The binder covers a patch of acetolactate synthase from Pasteurellaceae made up of two helices and the loops and strands beside them. Arginines and a lysine lie there among leucines, a tyrosine and smaller polar residues.

Target sequence: MKNYQISISAQWRPETLERILRVVRHRGFVAVDLQSRLENQQVKMELTVQSERALSLLTNQLTKLYGVTDVSVISDEN

Starting antibody Fv: VH: QVQLVQSGAEVKKPGASVKVSCKASGYTFILNNINWMRQAPGQGLEWMGWIKTFNGKPTYADKFQGRVTFTLDTSISTAYMELSRLRSDDTAVYYCAREADVARDMSGFDIWGQGTLVTVSS VL: DVVMTQSPLSLPVTLGQPASISCRSSQSLLEGGDNFNLHWYLQKPGQSPQLLIYEVSNRYSGVPDRFSGSGSGTDFTLKISRVEAEDVGVYYCMQDVNNRWTFGQGTKLEIK

A model of the two together, with the target as the first chain:
Amino acid sequence: MKNYQISISAQWRPETLERILRVVRHRGFVAVDLQSRLENQQVKMELTVQSERALSLLTNQLTKLYGVTDVSVISDEN
Amino acid sequence: QVQLVQSGAEVKKPGASVKVSCKASGYTFILNNINWMRQAPGQGLEWMGWIKTFNGKPTYADKFQGRVTFTLDTSISTAYMELSRLRSDDTAVYYCAREADVARDMSGFDIWGQGTLVTVSS
Amino acid sequence: DVVMTQSPLSLPVTLGQPASISCRSSQSLLEGGDNFNLHWYLQKPGQSPQLLIYEVSNRYSGVPDRFSGSGSGTDFTLKISRVEAEDVGVYYCMQDVNNRWTFGQGTKLEIK
């Protein structure tokens, strides 16, 4: 079981958080910490997820998601 | 009716460029990314890259990096693929395809354009 | 790049008989033990490709239940339980590891 911290930048819409979290669940990751901030129609989100799965399974899908402009790995902890 | 309609067939000489259009209808264009493929006569499918329709950010397959450009005109729900410095082995049918919405527990290319034949001959 | 190899390349089948198409990747398509990165398309004569199976085994909307997909890692199979005339065409597998898509070379299914 690994913890990953990722940073997501996205254009804000009412459904942005829900769509990101649905992708997290669909790829088999568990969101264990979430911080988000809305400024000037941009959402900046720091998300901690847990899985035995490779992080690329999640980040590759998040990169394709509508409104998401950046996905970065903050930390890769064991 | 959800569909992608591409521009008509083109004949080009080696060294020229070609620009293929792909017009979407029946859905909200910026919600789904567009991928480009090609198929040489009698051959299989080859992925050329994709463009994020939300912001116009392209990703190119390594083979085409430096020769292909993807652009959008969102006001008319249209994606474009331009391939430069054409060679005879660029003769192919070029396809655009919509990627299924990843937030709907689906993946793959669910809607394809009809294809555009580009013939490169001297 | 991940290379996808299909066999057979040509598949003549008698109507009503089963058909099976193999797709093999040059490296494992598993991500963290999970098996999502393989899809199947059918290109009927004179038409664009159409999605049949996504994420190994899920039938796309409107695809008859005589089509099924299976496999894991490097070896994947598309099966047609009873071939019908409308199934004629070229079948392609596609992998999408790291958002970099590659196709198999295709399997042409023909009625004998």

Numbering runs sequentially along each chain. Binder residues are marked heavy-chain or light-chain, and unmarked residues belong to the target. Every structure and binding effect here is computed rather than measured.

## Round 1

Light-chain Asn99 hydrogen-bonds to the Asn60 backbone and rests against Asn60 and Lys64. Can you say whether the binder is predicted to attach better after light-chain Asn99Gln?

Result: No, it is predicted to attach less well, so the starting design remains the current lead. No reliable binding geometry emerges, but the extra methylene may push the amide past its partner.

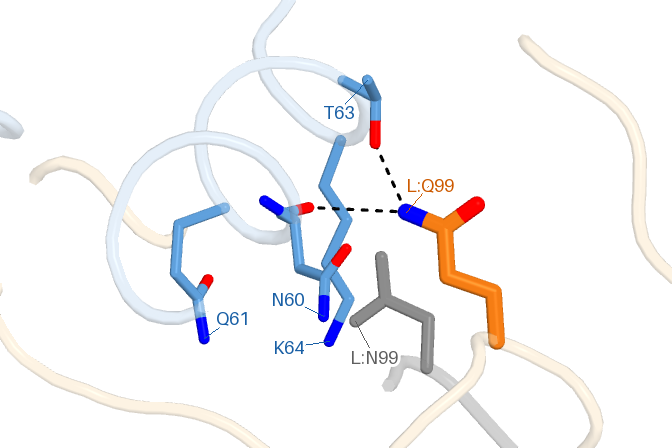
Light-chain Asn99Gln is shown with the old side chain gray, the new one orange, and target Asn60, Gln61, Thr63 and Lys64 blue. Here and below, any dashes link polar atoms that lie close in one sampled model; a bond that most other predictions lack is treated as absent in the text.

## Round 2

Heavy-chain Val102 sits against Lys64 and Leu65. Weaker or stronger: the binder with heavy-chain Val102Lys?

Result: Weaker, by prediction, and the edit is dropped. The variant's placement is uncertain, though a long, positive side chain plausibly fits poorly beside Lys64.

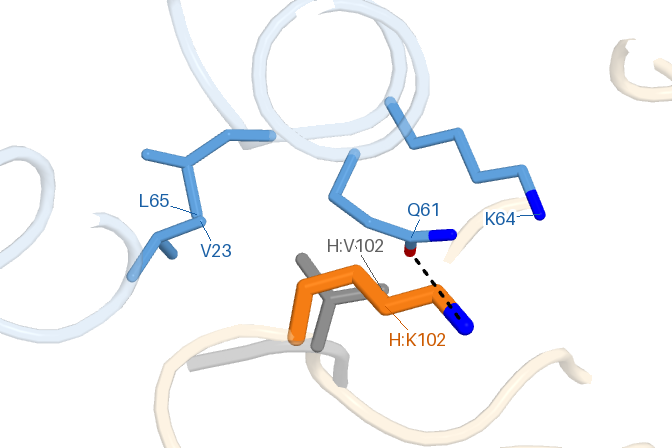
Heavy-chain Val102Lys appears with target Val23, Gln61, Lys64 and Leu65.

## Round 3

Heavy-chain Glu99 forms a salt bridge with Lys64, as light-chain Asp34 does with Arg53. Are heavy-chain Glu99Leu and light-chain Asp34Arg together expected to increase affinity?

Result: No; little change is expected, and neither is kept. Both new side chains still touch those partners, but the bridges vanish and the arginine puts like charge near Arg53. A new bridge from light-chain Asp96 to Lys64 may compensate.

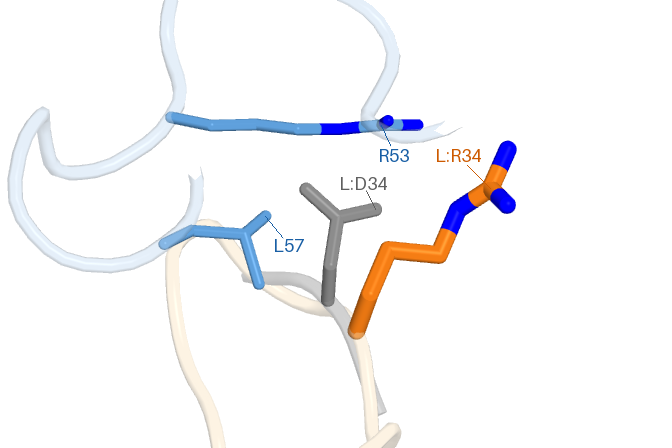
Light-chain Asp34Arg appears with target Arg53 and Leu57.

## Round 4

Heavy-chain Asn33 hydrogen-bonds to the Lys64 backbone. Would you expect better attachment after heavy-chain Asn33Asp?

Result: No, predicted attachment is far poorer, and the current lead stands. The variant cannot be placed with confidence. Aspartate lacks the amide's hydrogen-bond donor, which that backbone contact may require.

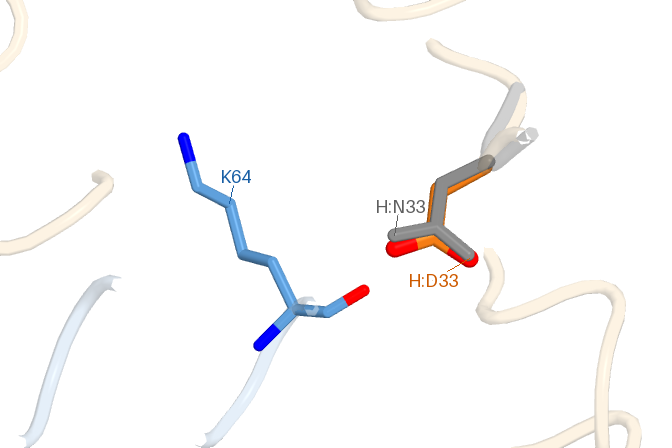
Heavy-chain Asn33Asp is laid onto the earlier design's pose beside target Lys64.

## Round 5

Heavy-chain Arg104 only grazes Arg22. Is binding weaker or stronger with heavy-chain Arg104Phe?

Result: Neither, as modelled, so the edit is left out. The ring merely brushes Arg19, Arg22 and His26, while heavy-chain Asp105 loses its bridge to Arg22 and light-chain Phe36 leaves Arg27. The side chain at this position probably contributes little.

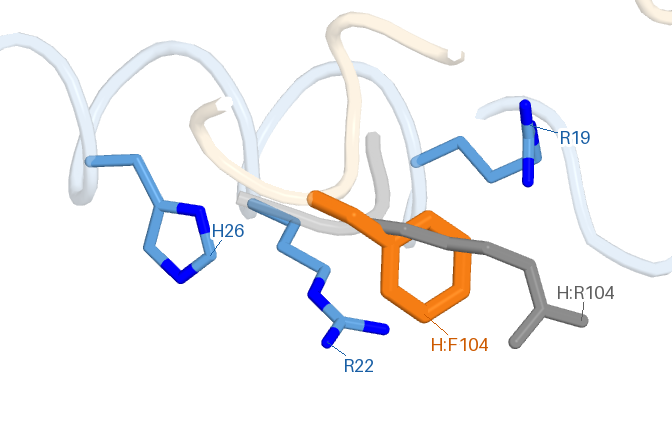
Heavy-chain Arg104Phe appears with target Arg19, Arg22 and His26.

## Round 6

Consider again heavy-chain Val102, lying against Lys64 and Leu65. Is heavy-chain Val102Pro expected to raise affinity?

Result: Yes, an increase is expected, and this becomes the current lead. Proline touches the same two residues. Light-chain Asp96 gains a bridge to Lys64, while heavy-chain Trp50 leaves Lys64 and heavy-chain Ala103 loses its backbone hydrogen bond to Arg22. These exchanges do not clearly explain the gain; proline may stiffen CDR-H3 in a suitable shape.

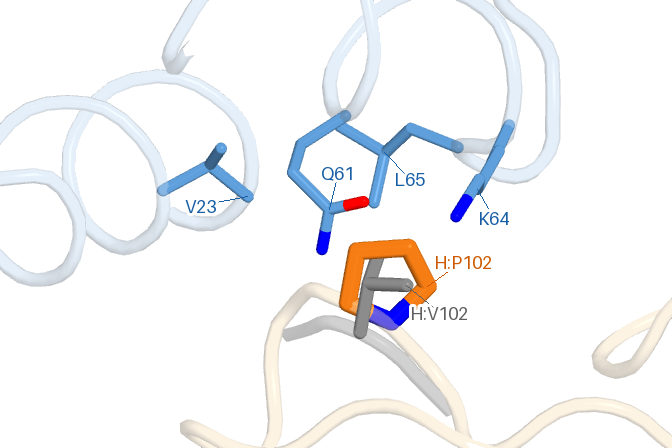
Heavy-chain Val102Pro appears with target Val23, Gln61, Lys64 and Leu65.

## Round 7

Heavy-chain Lys52 hydrogen-bonds to the backbone of Thr63, Leu65 and Val68, and light-chain Phe36 leans on Arg27 and Leu57. Weaker or stronger: the binder with heavy-chain Lys52Tyr and light-chain Phe36Met?

Result: Stronger, by prediction, and both join the current lead. Tyrosine bonds to the backbone of Leu65 and Val68 and lies against Lys64 and Leu65. Methionine keeps phenylalanine's partners and adds His26. Among other shifts, heavy-chain Trp50 returns to Lys64 as light-chain Asp96 and Trp101 lose their contacts with it. Broader packing may help, but this round cannot divide the credit.

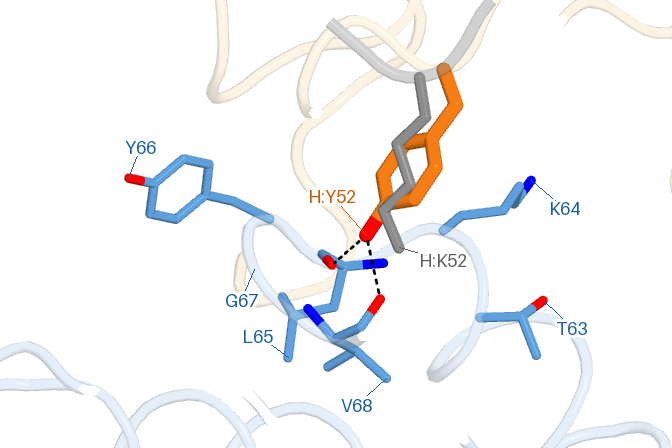
Heavy-chain Lys52Tyr appears with target Thr63 through Val68.

## Round 8

Heavy-chain Asn33 bonds to the Lys64 backbone, and heavy-chain Arg104 now bonds through its own backbone to His26. Should heavy-chain Asn33Tyr and Arg104Ser increase affinity?

Result: No; a decrease is expected, and both are dropped. Serine preserves the His26 bond. Tyrosine presses on Lys64 but bonds to the Thr63 backbone instead, and heavy-chain Trp50 loses Lys64. The ring may crowd this spot, although its effect is not isolated.

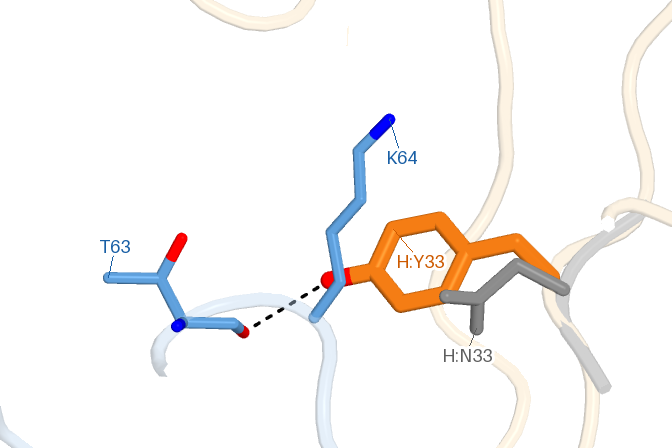
Heavy-chain Asn33Tyr appears with target Thr63 and Lys64.

## Round 9

Heavy-chain Trp50 rests on Lys64, and heavy-chain Phe54 covers Gln11, Tyr66 and Gly67. Can you say whether attachment improves after heavy-chain Trp50Gln and Phe54Tyr?

Result: No, it is predicted to be much poorer, and neither is kept. Tyrosine retains the ring's contacts and adds a hydrogen bond to Gln11. Glutamine makes no lasting contact, and heavy-chain Asn33 and light-chain Asn99 also lose their hold on Lys64. Removing the indole seems the likelier cause, though either edit could contribute.

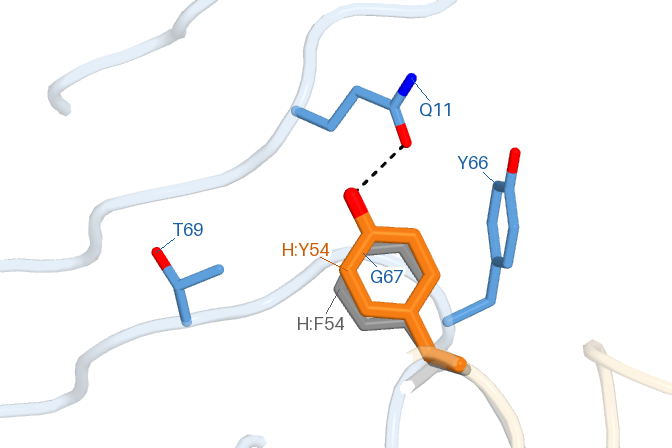
Heavy-chain Phe54Tyr appears with target Gln11, Tyr66, Gly67 and Thr69.

## Round 10

Heavy-chain Met106 skims His26, while light-chain Met36 lies against His26, Arg27 and Leu57. Weaker or stronger with heavy-chain Met106Pro and light-chain Met36Leu?

Result: Far weaker, as computed, so the current lead stands. Proline has no stable target contact, leucine reaches only Leu57, and His26 loses hydrogen bonds with heavy-chain Arg104 and light-chain Glu55. Proline may distort CDR-H3, leucine may lack reach, or both.

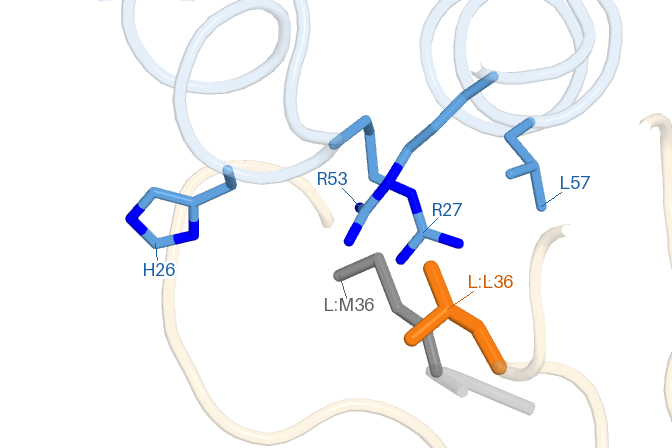
Light-chain Met36Leu appears with target His26, Arg27, Arg53 and Leu57.

## Round 11

Heavy-chain Ile30 touches Tyr66, and light-chain Glu31 lies against Ala54 and Leu57. Are heavy-chain Ile30Phe and light-chain Glu31Asp expected to increase affinity?

Result: Yes, an increase is expected, and both enter the current lead. Phenylalanine stays on Tyr66, while aspartate trades packing for a backbone-to-backbone hydrogen bond with Ala54. Aromatic pairing or a closer approach of CDR-L1 could account for the gain.

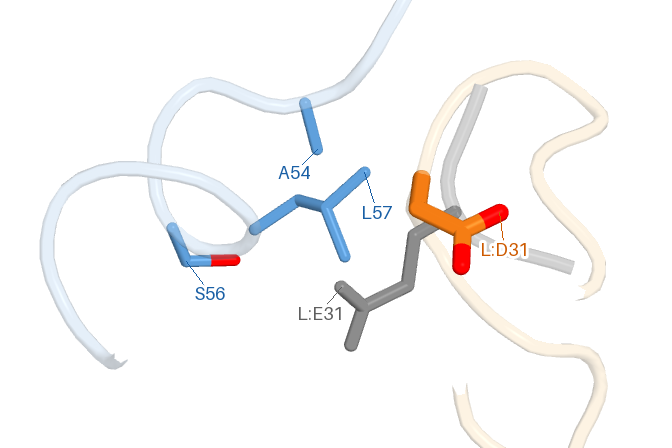
Light-chain Glu31Asp appears with target Ala54, Ser56 and Leu57.

## Round 12

Light-chain Asp34 bridges to Arg53, and light-chain Asn98 hydrogen-bonds to Asn60. Would you expect the binder to attach better after light-chain Asp34Ile and Asn98Tyr?

Result: No, it is predicted to attach less well, and both are discarded. Isoleucine touches Arg53 without pairing charges, and tyrosine hardly reaches Asn60. The lost polar contacts probably matter, although the same bridge disappears in round 3 without net cost.

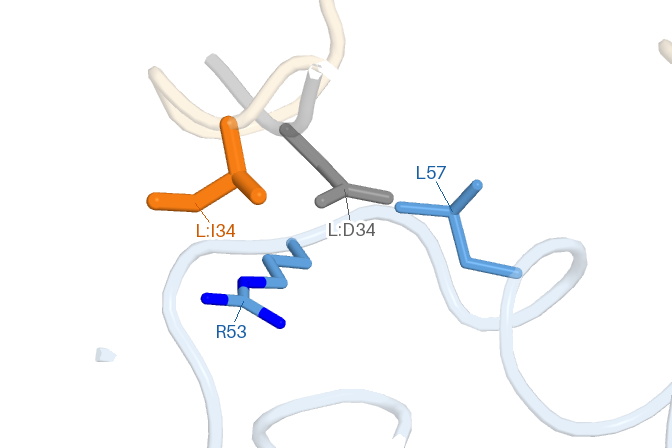
Light-chain Asp34Ile appears with target Arg53 and Leu57.

## Round 13

Heavy-chain Asp101 bridges to Arg19. Light-chain Asn99 bonds to Thr63 and the Asn60 backbone, and touches Lys64. Weaker or stronger: the binder with heavy-chain Asp101Glu and light-chain Asn99Glu?

Result: Much weaker, by prediction, and neither is kept. The Arg19 bridge survives, but light-chain Glu99 retains only packing against Asn60. Together with round 1, this suggests that asparagine's short amide is what fits there.

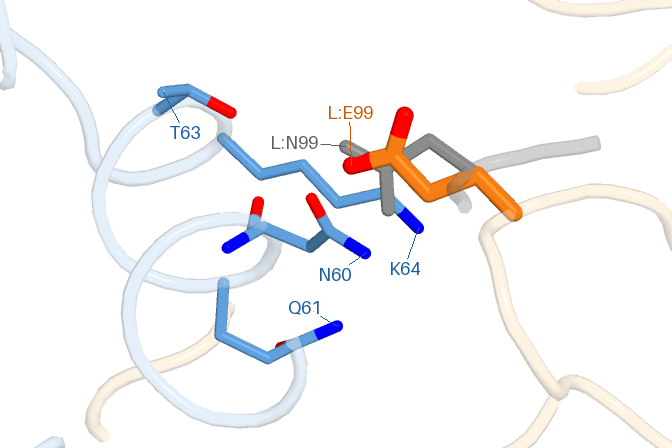
Light-chain Asn99Glu appears with target Asn60, Gln61, Thr63 and Lys64.

## Round 14

Heavy-chain Tyr52 lies on Lys64 and Leu65 and now bonds to the backbone of Leu65, Gly67 and Val68. Is heavy-chain Tyr52Lys expected to raise affinity?

Result: No; a decrease is expected, so tyrosine stays. Lysine bonds to the backbone of Thr63, Leu65 and Val68 but lacks the ring's packing, which contacts gained elsewhere apparently cannot replace. This single reversal shows that tyrosine contributes to predicted binding in its own right.

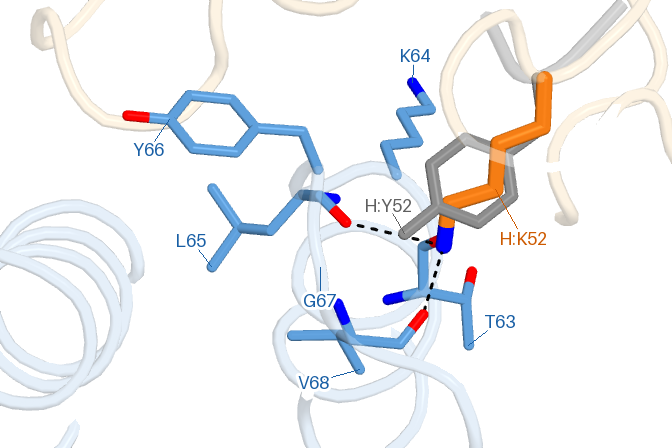
Heavy-chain Tyr52Lys appears with target Thr63 through Val68.

## Round 15

Heavy-chain Leu31 lightly brushes Arg19 and Tyr66, as light-chain Gly32 does Glu52 and Arg53. Can you say whether attachment improves after heavy-chain Leu31Asn and light-chain Gly32Gln?

Result: No, it is predicted to be about as before, and the current lead stays. Asparagine grazes Arg13 and Arg19, and glutamine finds no consistent partner. Both positions seem peripheral.

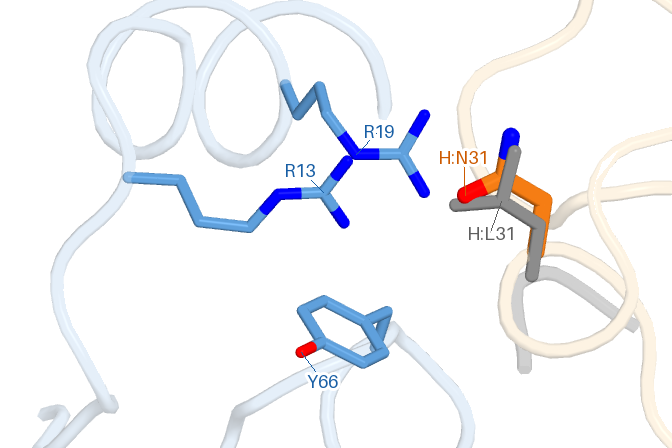
Heavy-chain Leu31Asn appears with target Arg13, Arg19 and Tyr66.

## The resulting design

The best design carries heavy-chain Ile30Phe, Lys52Tyr and Val102Pro with light-chain Glu31Asp and Phe36Met. It is predicted to bind far better than the start, with a confidently modelled interface.

Its sequence: VH: QVQLVQSGAEVKKPGASVKVSCKASGYTFFLNNINWMRQAPGQGLEWMGWIYTFNGKPTYADKFQGRVTFTLDTSISTAYMELSRLRSDDTAVYYCAREADPARDMSGFDIWGQGTLVTVSS VL: DVVMTQSPLSLPVTLGQPASISCRSSQSLLDGGDNMNLHWYLQKPGQSPQLLIYEVSNRYSGVPDRFSGSGSGTDFTLKISRVEAEDVGVYYCMQDVNNRWTFGQGTKLEIK

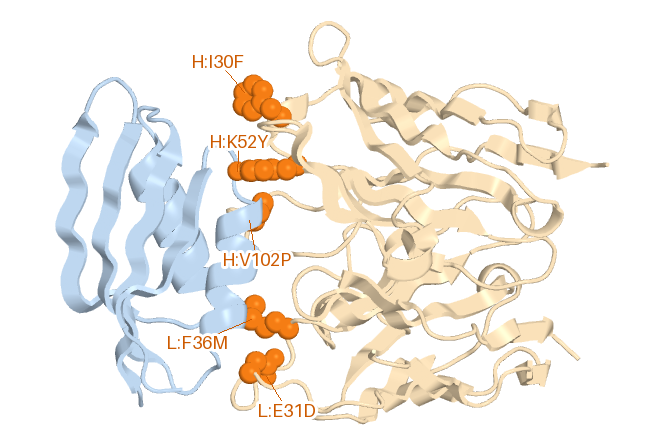
The whole complex shows the target pale blue, the binder pale orange, and side chains that differ from the start as orange spheres.

## What does this target want?

The predictions favor surrounding Lys64 and hydrogen-bonding to the nearby backbone. Single edits support tyrosine at heavy-chain 52, proline at heavy-chain 102, and asparagine at heavy-chain 33 and light-chain 99.

Paired edits give less certain support to aromatic rings at heavy-chain 50 against Lys64 and heavy-chain 30 against Tyr66. The same goes for a flexible methionine at light-chain 36 beside His26 and Arg27, a short aspartate at light-chain 31, and an amide at light-chain 98 facing Asn60.

Acidic side chains meet Arg19, Arg22, Arg25, Arg53 and Lys64 in the final model, yet charge alone is a poor guide: variants with an acid at heavy-chain 33 or light-chain 99 fare far worse. The predictions favor leaving those two short amides intact, keeping lysine out of heavy-chain 102, and avoiding changes that strip contacts from His26.